The binder covers a surface of an IrrE N-terminal-like domain-containing protein from Candidatus Saccharibacteria, where helices meet short strands and loops. Charged, polar and hydrophobic side chains all line this surface.

Target sequence: MTSLIDRLRHDYPQFVFCPGQTAHWAPDGRTIYYDRDDLTTLHELGHALLGHDTYRQDAELLQIERQAWLKAQQIAPHYGLSISDEVIEQALDSYRDWLHARSICPKCGQTGWQSRVDLTYTCPNCGSHWTANSAKRTTLRRYLVNRSKDQ

The starting design is a 92-residue minibinder with no reliable predicted pose on the target.

Starting sequence: NEALEELIEIVKELKDNLDDKQRAIELFEKFKELKDKVSISEETKNAVDFASDLFDSGIAFGDFAYFAYKFGSREVLRQLLKLLEKELEEQQ

Every structure here, and every gain, loss or tie, is a computational estimate rather than a measurement. Each round edits the running best, and edited residues always belong to the binder.

## Round 1: position 42

Glu42 to Asp shortens an acidic side chain in helix 3, which has no dependable contacts yet. Introducing it leaves predicted affinity about the same. The binder still finds no settled pose, and the starting design remains the running best.

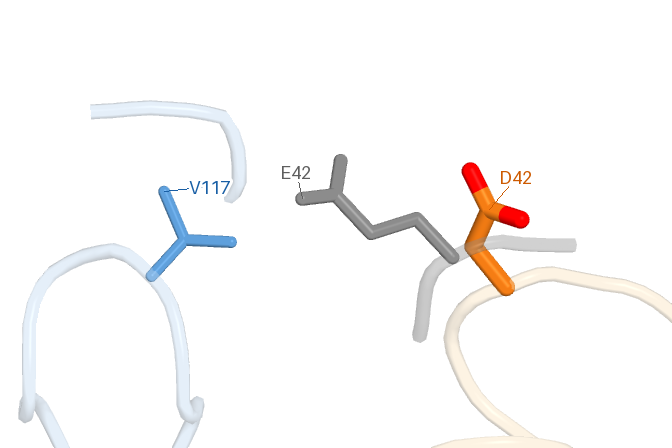
Glu42 to Asp near target Val117, with the old side chain gray, the new one orange and target residues blue. Here and below, any dashes link polar atoms that lie close in one sampled model; a bond that most other predictions lack is treated as absent in the text.

## Round 2: positions 62, 63 and 72

Gly62 to Lys and Asp63 to Ser alter a loop, while Gly72 to Phe adds a ring to helix 4. None of the old residues has an assignable partner. Carrying all three, the binder is predicted to be far stronger, and it becomes the running best.

A pose now emerges, with Phe72 against target Leu99, His100, Ser103 and Thr111. Lys62 grazes target Asp85, and Ser63 grazes target Glu86 and Glu89. The ring may supply an anchor while the loop becomes less negative beside an acidic patch, but this round cannot separate those effects.

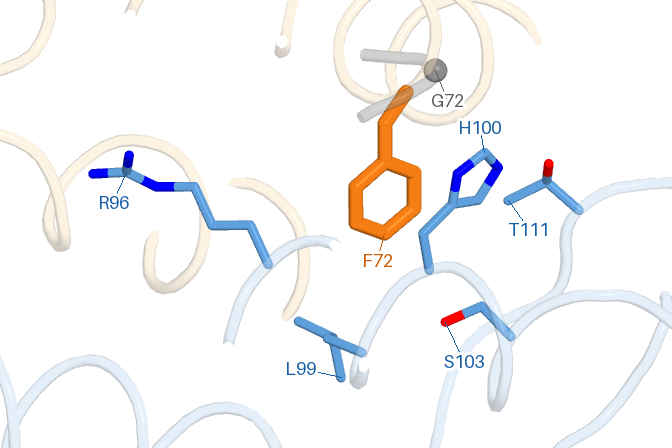
Gly72 to Phe, with target Arg96, Leu99, His100, Ser103 and Thr111.

## Round 3: positions 59, 64 and 65

The edits are Ile59 to Glu in the loop, and Phe64 to His and Ala65 to Glu in helix 4. Ile59 rests on target Asp85, Ile88 and Glu89, with a backbone hydrogen bond to the last. Phe64 brushes target Glu86, and Ala65 brushes target Gln90 and Asp93. The variant's computed affinity comes out about even, so the edits are dropped.

Glu59 forms a salt bridge with target Arg66, while His64 and Glu65 find no lasting partner. Gains may be offset by losses: binder Lys62 now lies near the like-charged Arg66, and binder Phe50 leaves target Leu99.

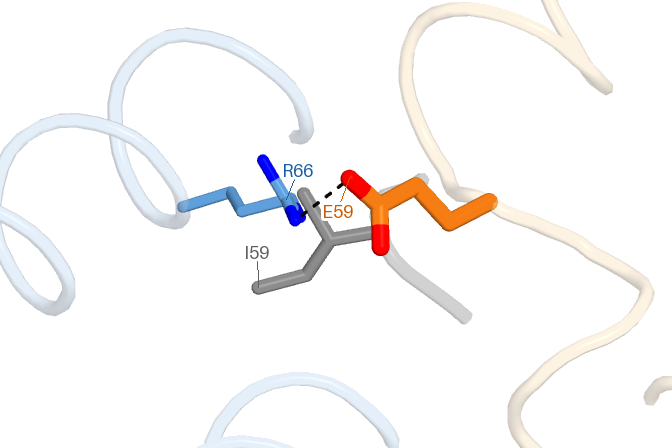
Ile59 to Glu beside target Arg66, with the old binder overlaid on the new pose.

## Round 4: positions 47, 50 and 57

Ala47 to Leu, Phe50 to Ile and Ser57 to Gln all fall in helix 3. On the target, Ala47 contacts Trp113, Phe50 lies against Leu99, Trp113, Gln114 and Tyr121, and Ser57 meets Leu62. Predicted binding deteriorates sharply, and the set is discarded.

No reliable pose remains. Larger residues at 47 and 57 could crowd the interface, and isoleucine may not fill the ring's space, but no single edit can be blamed.

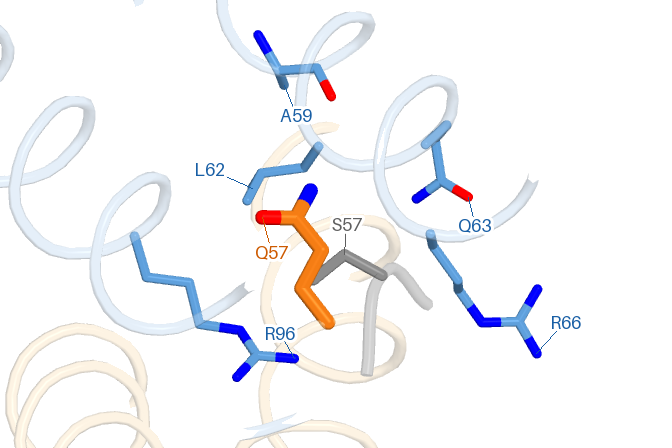
Ser57 to Gln overlaid on the earlier pose, with target Ala59, Leu62, Gln63, Arg66 and Arg96.

## Round 5: position 83

Leu83 to Val trims a helix 4 side chain that leans on target Trp113. Per the model, this boosts affinity, and the edit is carried forward.

Val83 keeps the tryptophan contact. Elsewhere, binder Ser63 gains a hydrogen bond to target Glu89, and binder Tyr66 settles on target Glu89 and Gln90. The smaller hydrophobic group may let the whole binder seat better.

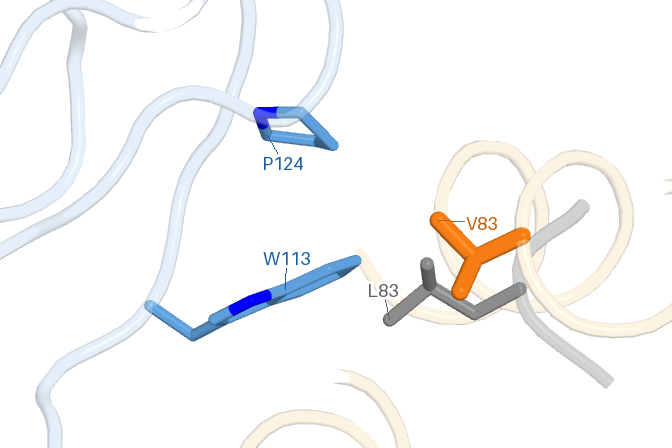
Leu83 to Val, with target Trp113 and Pro124.

## Round 6: position 43

Glu43 to Leu replaces a helix 3 acid that only skims target Thr122. In the prediction, the variant binds far less strongly than the running best, and it is set aside.

The pose is no longer dependable. So faint a contact does not explain the loss, though leucine may be ill suited to an exposed edge.

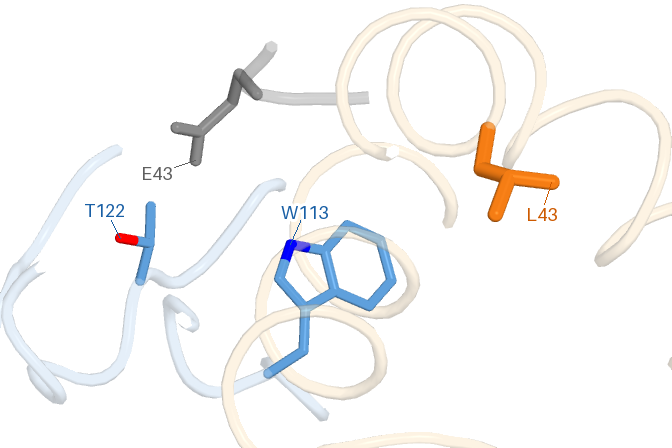
Glu43 to Leu overlaid on the earlier pose, with target Trp113 and Thr122.

## Round 7: position 80

Leu80 to Glu puts a charge in helix 4, where the leucine lightly touches target Trp113. Introducing it greatly lowers predicted affinity, so Leu80 stays.

The variant has no trustworthy pose. A partly buried carboxylate would give up favorable contact with water, and could disturb either the packing around the tryptophan or the binder's own core.

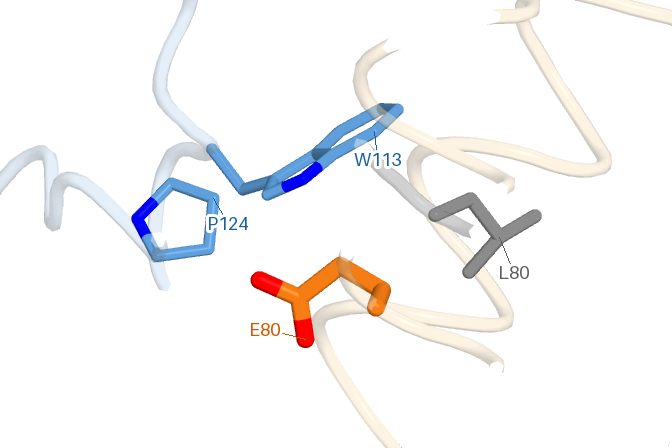
Leu80 to Glu, with target Trp113 and Pro124.

## Round 8: position 71

Phe71 to His changes a helix 4 ring that sits against target His100. Carrying it, the binder is expected to be little different from the running best, which stands.

His71 makes only glancing contact with His100. Binder Asn46 gains hydrogen bonds to the backbone of target Gln114 and Arg116, while binder Phe50 loses target Tyr121. Either these shifts balance, or close packing at 71 matters little.

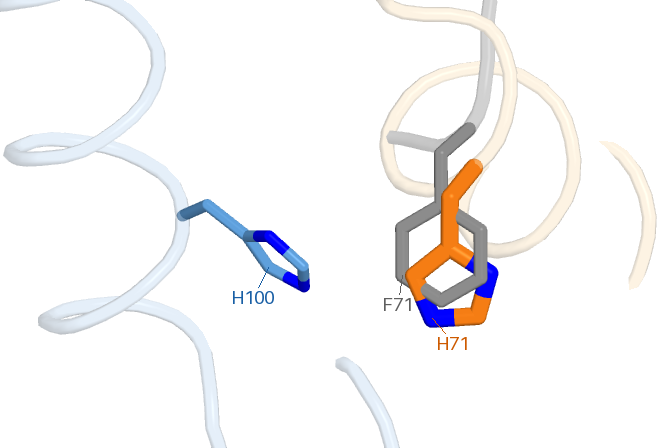
Phe71 to His beside target His100.

## Round 9: position 47

Ala47 to Gly removes a helix 3 methyl group that presses on target Trp113. The modelled affinity comes out ahead, making this the running best.

Gly47 hardly meets the tryptophan, but binder Leu80 now packs against it. Binder Ser63 packs against target Glu89, while binder Tyr66 loses its hold on target Glu89 and Gln90. Glycine usually costs helix stability, so the gain may come from making room for Trp113. That would also fit the result with Leu47 in round 4.

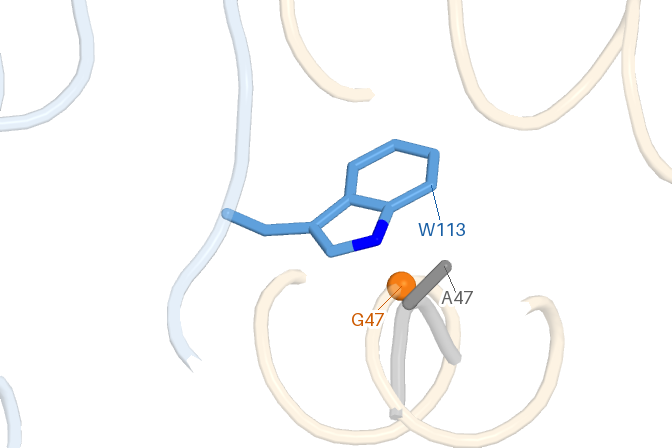
Ala47 to Gly beside target Trp113.

## Round 10: positions 50, 54 and 78

Phe50 to Ile and Leu54 to Glu in helix 3 accompany Arg78 to Trp in helix 4. On the target, Phe50 contacts Leu99, Trp113, Gln114 and Tyr121, Leu54 grazes Leu62, and Arg78 hydrogen-bonds to Gln110. Computed binding worsens greatly, and none of the edits is kept.

The binder loses its defined pose. Both variants with Ile50 fare badly, which suggests that the ring matters. However, a new charge near Leu62 or the removal of Arg78 could also be responsible.

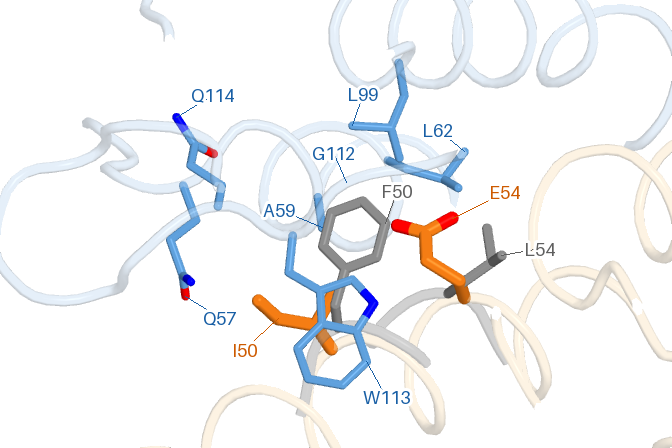
Phe50 to Ile and Leu54 to Glu, with target Gln57, Ala59, Leu62, Leu99, Gly112, Trp113 and Gln114.

## Round 11: positions 49, 72 and 82

Asp49 to Pro in helix 3 joins Phe72 to Val and Lys82 to Arg in helix 4. Asp49 forms a salt bridge with target Arg116, Phe72 covers target Leu99, His100, Ser103 and Thr111, and Lys82 brushes target Asn125. Per the model, the combination lowers affinity steeply, so it is dropped.

No convincing pose survives. Proline removes the charge and can disrupt a helix, while valine lacks the ring's reach. Either might be enough, but neither is tested alone.

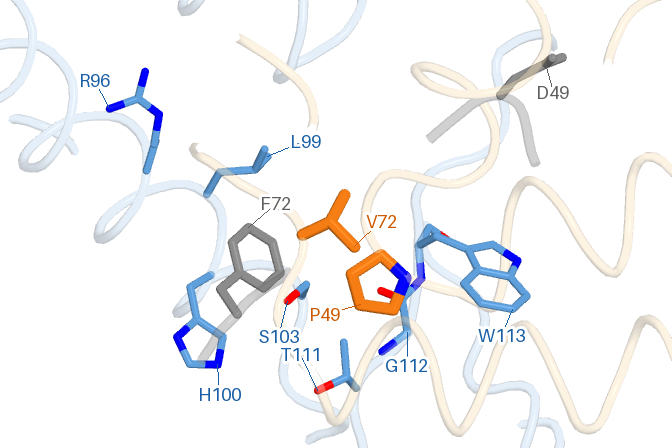
Asp49 to Pro and Phe72 to Val overlaid on the earlier pose, with target Arg96, Leu99, His100, Ser103 and Thr111 to Trp113.

## Round 12: position 65

Ala65 to Arg lengthens a helix 4 residue that currently has no persistent target contact. The variant is predicted to bind about as strongly as the running best, and Ala65 stays.

Arg65 reaches target Glu86 to form a salt bridge. Such pairs often add little when exposed, since water already satisfies both charges.

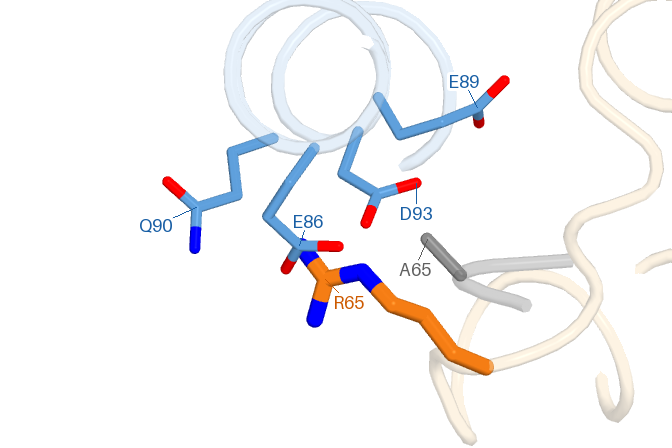
Ala65 to Arg near target Glu86, Glu89, Gln90 and Asp93, with the old binder overlaid on the new pose.

## Round 13: position 63

Ser63 to His enlarges a loop residue resting on target Glu89. Introducing it roughly preserves predicted affinity, and the running best is unchanged.

His63 rests on the same glutamate and adds no partner, suggesting that this spot has spare room but little to offer a ring.

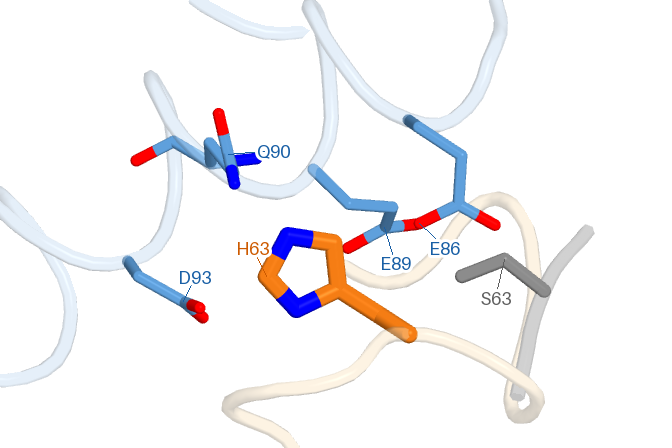
Ser63 to His near target Glu86, Glu89, Gln90 and Asp93, with the old binder overlaid on the new pose.

## Round 14: position 72

Phe72 to Gln substitutes an amide for the helix 4 ring lying on target Leu99, His100, Ser103 and Thr111. Carrying it, the binder is predicted to be weaker, so Phe72 stays.

Gln72 hydrogen-bonds to target Asp97 and the backbone of target Arg96, and packs against Arg96 and His100. It gives up Leu99, Ser103 and Thr111, and binder Ile59 slips off target Glu89. Polar bonds apparently cannot replace the ring's broad packing, a reading consistent with the Gly72 and Val72 designs.

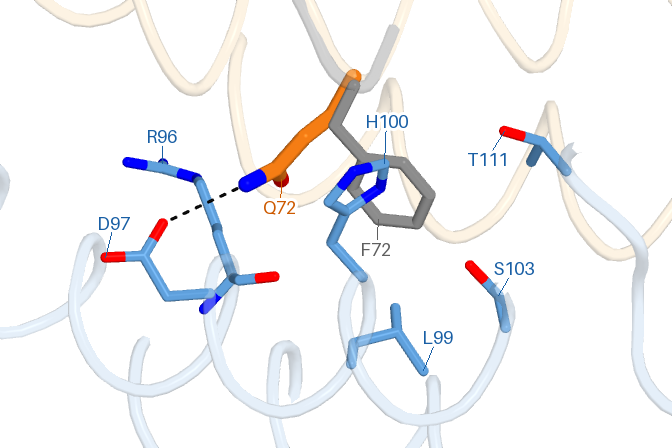
Phe72 to Gln, with target Arg96, Asp97, Leu99, His100, Ser103 and Thr111.

## Round 15: position 46

Asn46 to Gln extends a helix 3 amide that contacts target Ser115. The computed affinity comes out level with the running best, and the edit is not adopted.

Gln46 reaches target Trp113 as well as Ser115. Its extra flexibility may cancel the benefit of that contact.

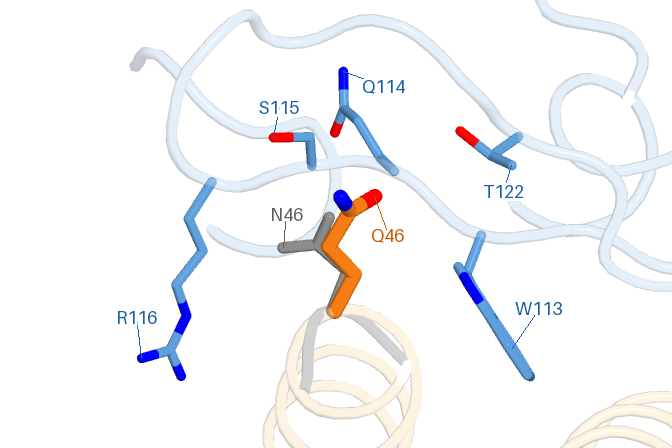
Asn46 to Gln, with target Trp113 to Arg116 and Thr122.

## Round 16: position 46

Asn46 to Ser shortens the same side chain beside target Ser115. Predicted binding persists essentially unchanged, and Asn46 is retained.

Ser46 keeps that contact and hydrogen-bonds to the backbone of target Arg116. Binder Asp56 also gains a backbone hydrogen bond with target Arg66, and binder Tyr66 regains target Glu89. Position 46 seems to accept polar residues of varied length.

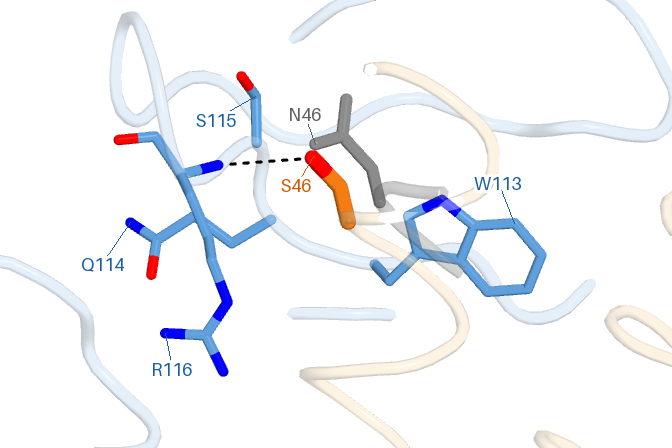
Asn46 to Ser, with target Trp113, Gln114, Ser115 and Arg116.

## What the target wants

The overall best design comes from round 9 and carries Ala47 to Gly, Gly62 to Lys, Asp63 to Ser, Gly72 to Phe and Leu83 to Val. It has a confident modelled interface and is predicted to bind far better than the start.

Final sequence: NEALEELIEIVKELKDNLDDKQRAIELFEKFKELKDKVSISEETKNGVDFASDLFDSGIAFKSFAYFAYKFFSREVLRQLLKVLEKELEEQQ

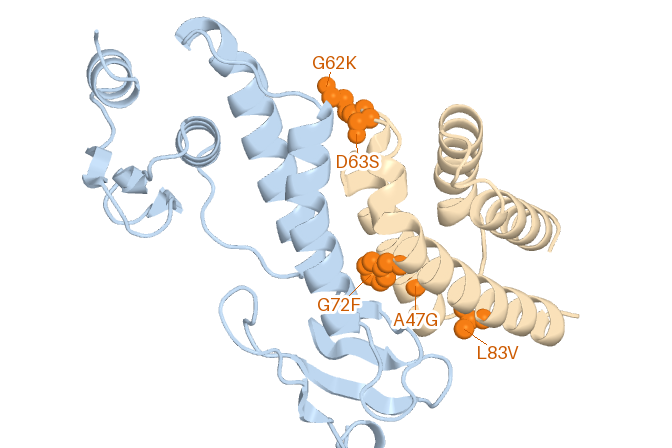
The final complex, with the target pale blue, the binder pale orange and side chains that differ from the start as orange spheres.

The predictions favor aromatic packing on both sides of target Leu99: binder Phe72 toward His100, Ser103 and Thr111, and, on less direct evidence, binder Phe50 toward Trp113 and Tyr121. Around target Trp113, they favor hydrophobic contact without excess bulk, provided by Gly47, Leu80 and Val83.

Polar contacts surround this center, though none is tested alone. Binder Asp49 and Asp53 pair with target Arg116, Ser57 bonds to target Arg96, and Arg78 and Gln79 bond to target Gln110 and the Thr111 backbone. Positions 46, 63, 65 and 71 tolerate the polar replacements tried, without predicted gain.

The predictions argue against a charge at 80, leucine at 43 and trading the ring at 72 for hydrogen bonds. More tentatively, they disfavor bulk at 47, proline at 49 and loss of the ring at 50.